The target is a YezG family immunity protein from Eubacteriales.

Target sequence: MMNDKIYQLIFDAVSDFLPEEWTDLIVYLEHGEEAYSYCFYVKTHGKYIKCFDLNIPEEKLLAAFARIEKKVSTERNKLDKCWSNMTMIIDGNGNMKTDFDYTDLSRGNYHYKKAWKKKYLV

Starting nanobody, numbered sequentially along the chain: EVQLVESGGGTVQPGGSLRLSCEVSGTTGFILLMGWDRQAPGKQRELVATIISDGTTYYADSVKGRFAISRDKDKNTVYLEMNNLKPEDTAVYYCDVITRDPSTGRLSHSWGQGTQVTVSS

All structures and binding effects below are computed predictions that await experimental confirmation.

## Variant 1: R100→D

The replacement R100→D reverses a charge in CDR3 of the starting binder, which has no reliably modeled position on the target. Predicted affinity increases, and this variant becomes the template, the best design so far and the basis for further replacements. D100 rests against target L62, although that contact alone does not explain the gain.

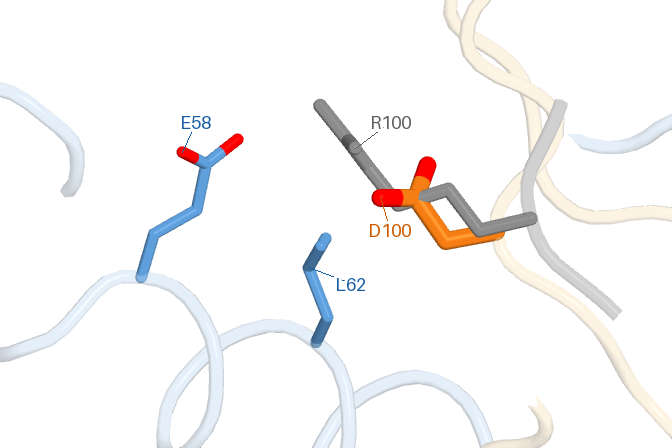
R100→D near target E58 and L62, with the old side chain gray, the new one orange and target residues blue. Here and below, any dashes link polar atoms that lie close in one sampled model; the description keeps to bonds found in a majority of the models.

## Variant 2: G105→Y

G105→Y adds an aromatic ring at a CDR3 position without lasting target contact. In the prediction, it seems binding-neutral, so the template stands. Y105 meets target F52 and E58, but added contact need not bring added stability.

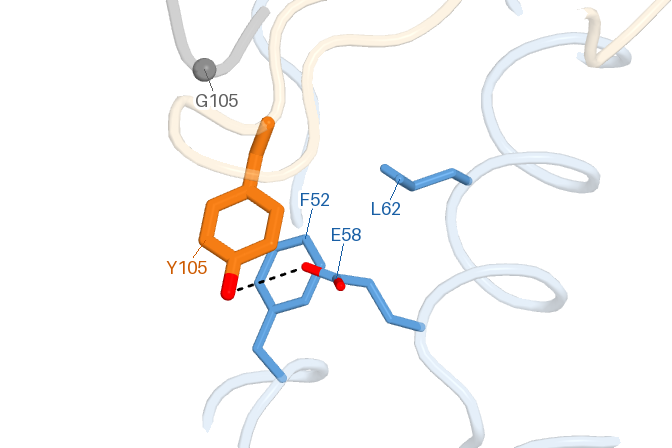
G105→Y near target F52, E58 and L62.

## Variant 3: D100→R/S108→R

In CDR3, D100 touches target L62, while S108 grazes E34 and Y36. Replacing both with arginine is likely a wash for predicted binding, and neither is kept. R100 forms a salt bridge with target E58, and R108 with E34. Binder L107 loses target F65, which may offset these pairings.

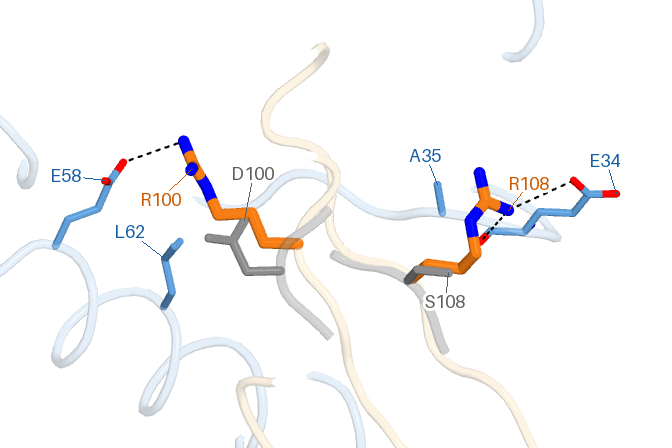
D100→R/S108→R near target E34, A35, E58 and L62.

## Variant 4: L32→P/D96→I

L32 in CDR1 lies against target L62 and A66, and D96 in CDR3 pairs with target K70. Modeling suggests that L32→P/D96→I greatly loosens binding, and both are discarded. No dependable complex emerges. Proline may distort the loop, and isoleucine cannot form the salt bridge; either could be responsible.

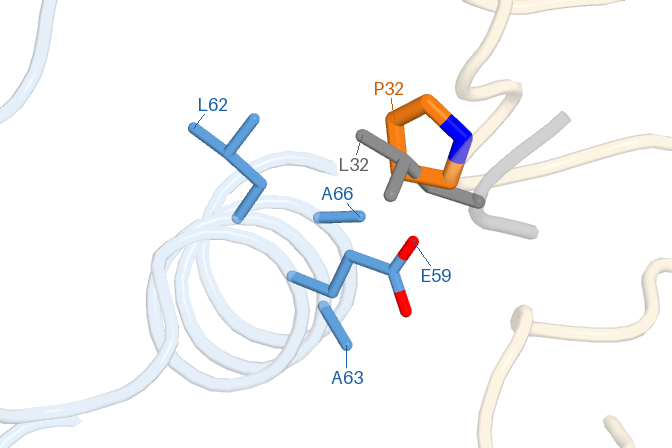
L32→P near target E59, L62, A63 and A66.

## Variant 5: L32→I/Y58→E/G105→Y

These replacements alter L32, still against target L62 and A66, the uninvolved G105, and CDR2 residue Y58, which hydrogen-bonds to target R67. The variant shows increased computed affinity and becomes the template. I32 additionally reaches target A63, binder E58 forms a salt bridge with target K71, and Y105 brushes target S37. Since G105→Y alone is neutral, the other two are plausible contributors, though neither is isolated.

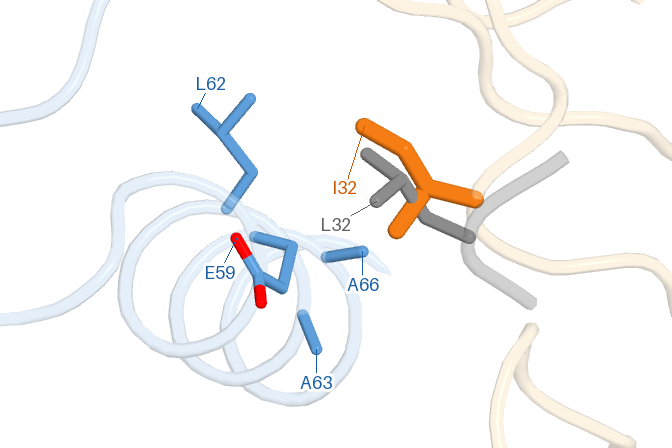
L32→I near target E59, L62, A63 and A66.

## Variant 6: I52→T/H109→E

I52 in CDR2 touches target R67, while H109 in CDR3 hydrogen-bonds to target E69 and the backbone of E34. Following I52→T/H109→E, predicted affinity increases greatly, and both enter the template.

T52 adds a hydrogen bond to R67, while neighboring S53 and D54 engage target E59 and R67, respectively. E109 keeps the backbone bond and pairs with target K70. Together, these polar interactions appear to outweigh placing an acid beside E69.

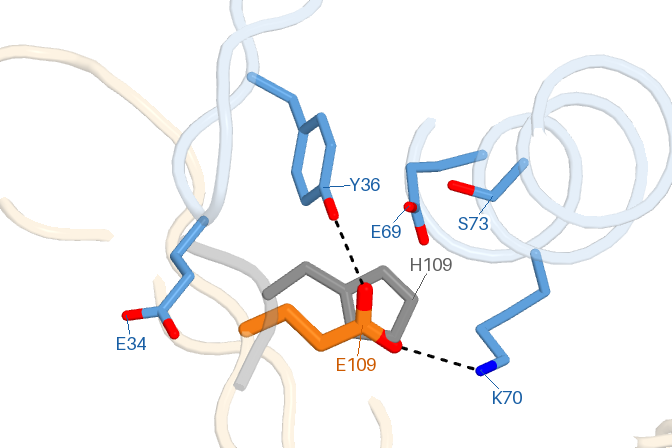
H109→E near target E34, Y36, E69, K70 and S73.

## Variant 7: T57→L/I98→V/T104→G

I98 in CDR3 contacts target A66 and K70, whereas T57 in CDR2 and T104 in CDR3 have no persistent partners. The three replacements seem to help predicted binding and are carried forward. The smaller V98 only skims target A66 and E69, and L57 and G104 remain unengaged. Binder Y105, however, now hydrogen-bonds to target E30, suggesting an indirect benefit from a resettled CDR3.

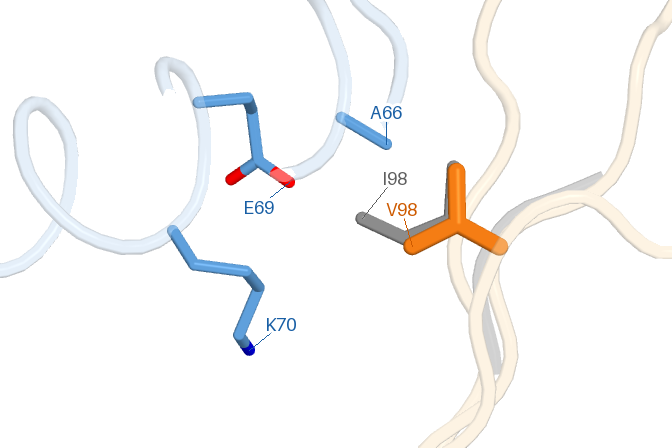
I98→V near target A66, E69 and K70.

## Variant 8: D54→S/E109→H

D54→S/E109→H removes two binder acids, paired with target R67 and K70, respectively. This is likely a large setback for modeled binding, and the template is retained. S54 makes only glancing contact, while H109 hydrogen-bonds to target E69. Losing both salt bridges probably costs more than the new contacts return.

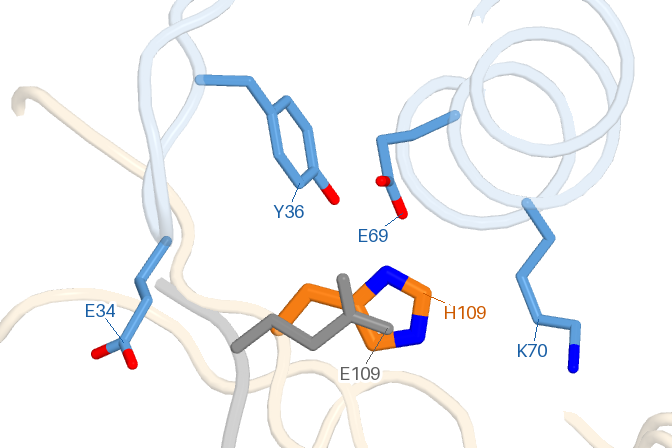
E109→H near target E34, Y36, E69 and K70.

## Variant 9: I32→R

I32→R puts a charge where CDR1 nestles against target L62 and A63. The modeled complex suggests much looser binding, so isoleucine stays. R32 gains a salt bridge with target E59, but gives up A63, and binder F30 and S53 lose their packing against E59. The long side chain apparently disrupts a site better suited to a compact hydrophobic one.

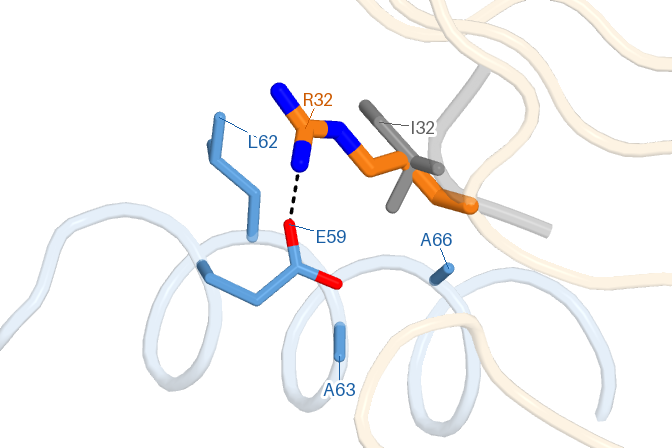
I32→R near target E59, L62, A63 and A66.

## Variant 10: T56→R/D101→I/E109→R

T56 in CDR2 touches target R67; in CDR3, D101 has no stable partner and E109 pairs with target K70. The variant shows decreased computed affinity and is set aside. I101 scarcely reaches target A35. Although R109 pairs with target E69, R56 sits near R67 and R109 near K70, making charge repulsion a reasonable explanation.

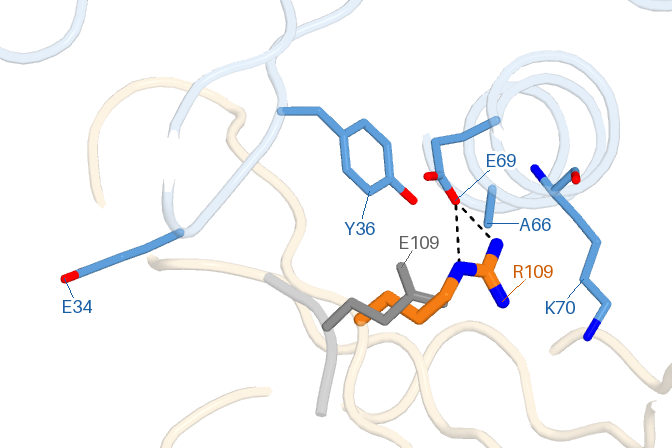
E109→R near target E34, Y36, A66, E69 and K70.

## Variant 11: F30→H/S53→N/E109→K

F30 in CDR1 and S53 in CDR2 both contact target E59, while E109 engages target E34, Y36 and K70. Following these replacements, predicted affinity decreases sharply, leaving the template unchanged. H30 disengages, N53 barely reaches the surface, and K109 pairs with target E69 instead of K70. Losses at both sites may contribute.

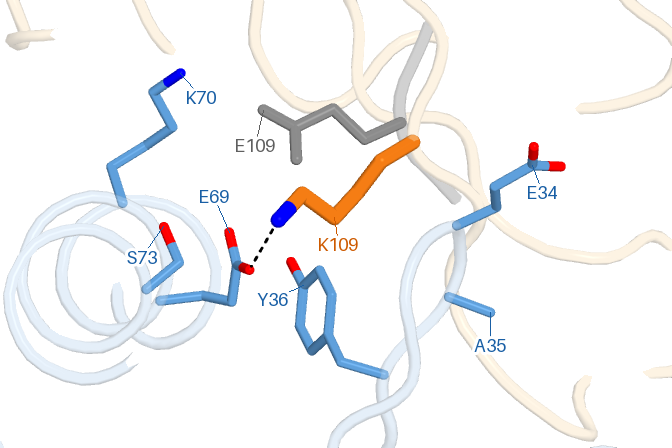
E109→K near target E34, A35, Y36, E69, K70 and S73.

## Variant 12: E109→M

E109→M removes the binder carboxylate that pairs with target K70, at a position also hydrogen-bonded to target Y36. It seems to hurt predicted binding severely and is dropped. Methionine preserves the backbone bond to target E34 and lies against A35, Y36 and E69. This single replacement suggests that packing cannot substitute for glutamate's polar interactions.

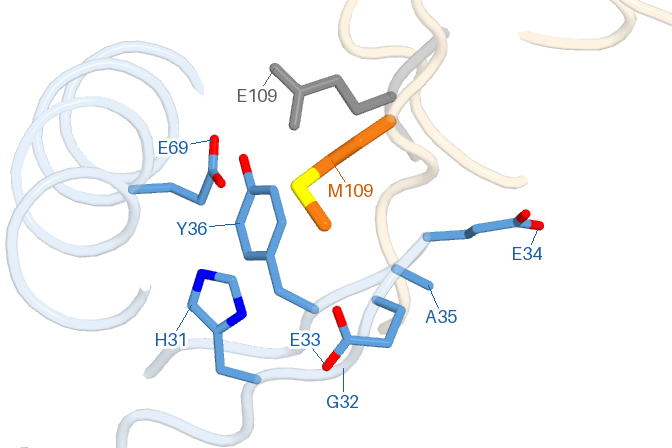
E109→M near target H31 through Y36 and E69.

## Variant 13: S53→K/E58→R/L107→N

Binder S53 hydrogen-bonds to target E59, binder E58 pairs with target K71, and L107 in CDR3 covers target Y36 and F65. Replacing all three is likely a major setback for computed binding, and none is kept. The variant cannot be placed reliably. Repulsion near K71 and lost hydrophobic packing are possible causes.

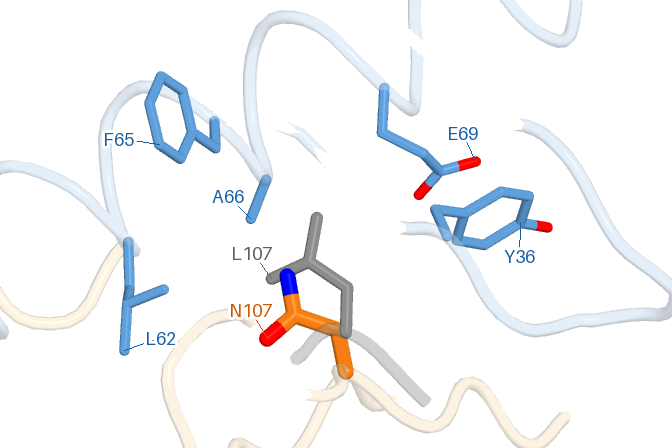
L107→N near target Y36, L62, F65, A66 and E69, with the variant laid onto the earlier design's pose.

## Variant 14: D100→N/L107→V

Binder D100 touches target L62 near the acidic target E58, and L107 contacts target Y36 and F65. The modeled complex suggests that D100→N/L107→V greatly loosens binding, so the template stands. N100 retains L62, but the shorter V107 misses F65, and binder Y105 loses target E30. Poorer CDR3 packing may be responsible, though an effect of N100 cannot be excluded.

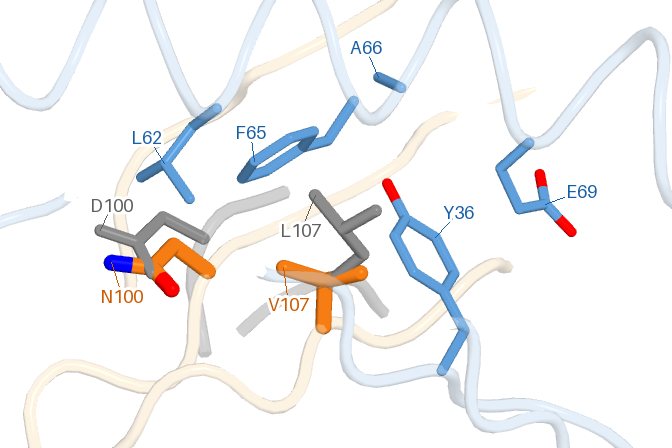
D100→N/L107→V near target Y36, L62, F65, A66 and E69.

## Variant 15: T56→I/Y105→R/E109→I

Binder T56 touches target R67, Y105 spans target E30 and A35 through S37, and E109 pairs with target K70. The variant shows greatly decreased predicted affinity and is discarded. I56 keeps R67, R105 turns toward target F52 and E58, and I109 loses the salt bridge. That loss echoes E109→M, although the other replacements may add to the cost.

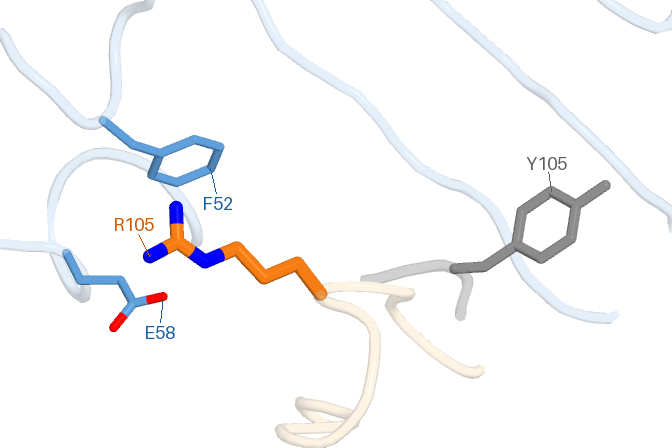
Y105→R near target F52 and E58, with the old binder laid onto the new pose.

## What the predictions favor

The best design is variant 7, predicted to bind far better than the start. It carries L32→I/I52→T/T57→L/Y58→E/I98→V/R100→D/T104→G/G105→Y/H109→E.

Final sequence: EVQLVESGGGTVQPGGSLRLSCEVSGTTGFIILMGWDRQAPGKQRELVATITSDGTLEYADSVKGRFAISRDKDKNTVYLEMNNLKPEDTAVYYCDVVTDDPSGYRLSESWGQGTQVTVSS

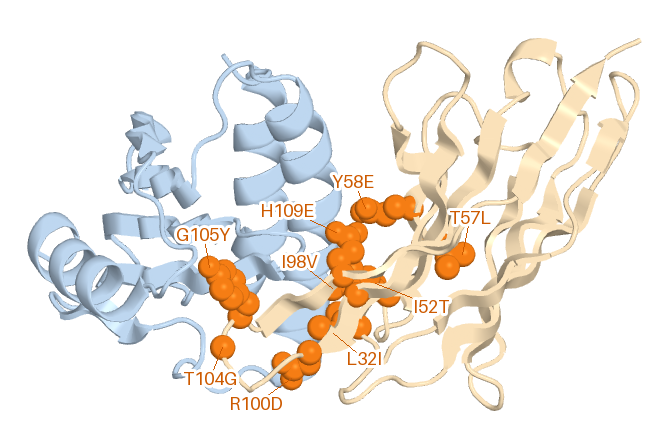
The final complex, with the target pale blue, the binder pale orange and side chains that differ from the start as orange spheres.

The predictions favor acids facing the target's basic helical patch: binder D54 against R67, E58 against K71, and D96, E109 and framework D37 around K70. Glutamate at 109 has the most direct support. Small hydroxyl side chains at binder 52 and 53 supply hydrogen bonds to target R67 and E59.

Hydrophobic packing accompanies these charges, with binder I32 on target L62 and A63, and L107 on Y36 and F65. The aromatic Y105 lies across target E30 and A35 through S37, while the CDR3 backbone hydrogen-bonds to target E34 and Y36.

The predictions disfavor arginine at binder 32 and loss of the acid at 109. Combined replacements also caution against proline at 32, positive charges at 56 or 58, and shorter or polar residues at 107. A new salt bridge is not expected to help when it displaces contacts that already fit.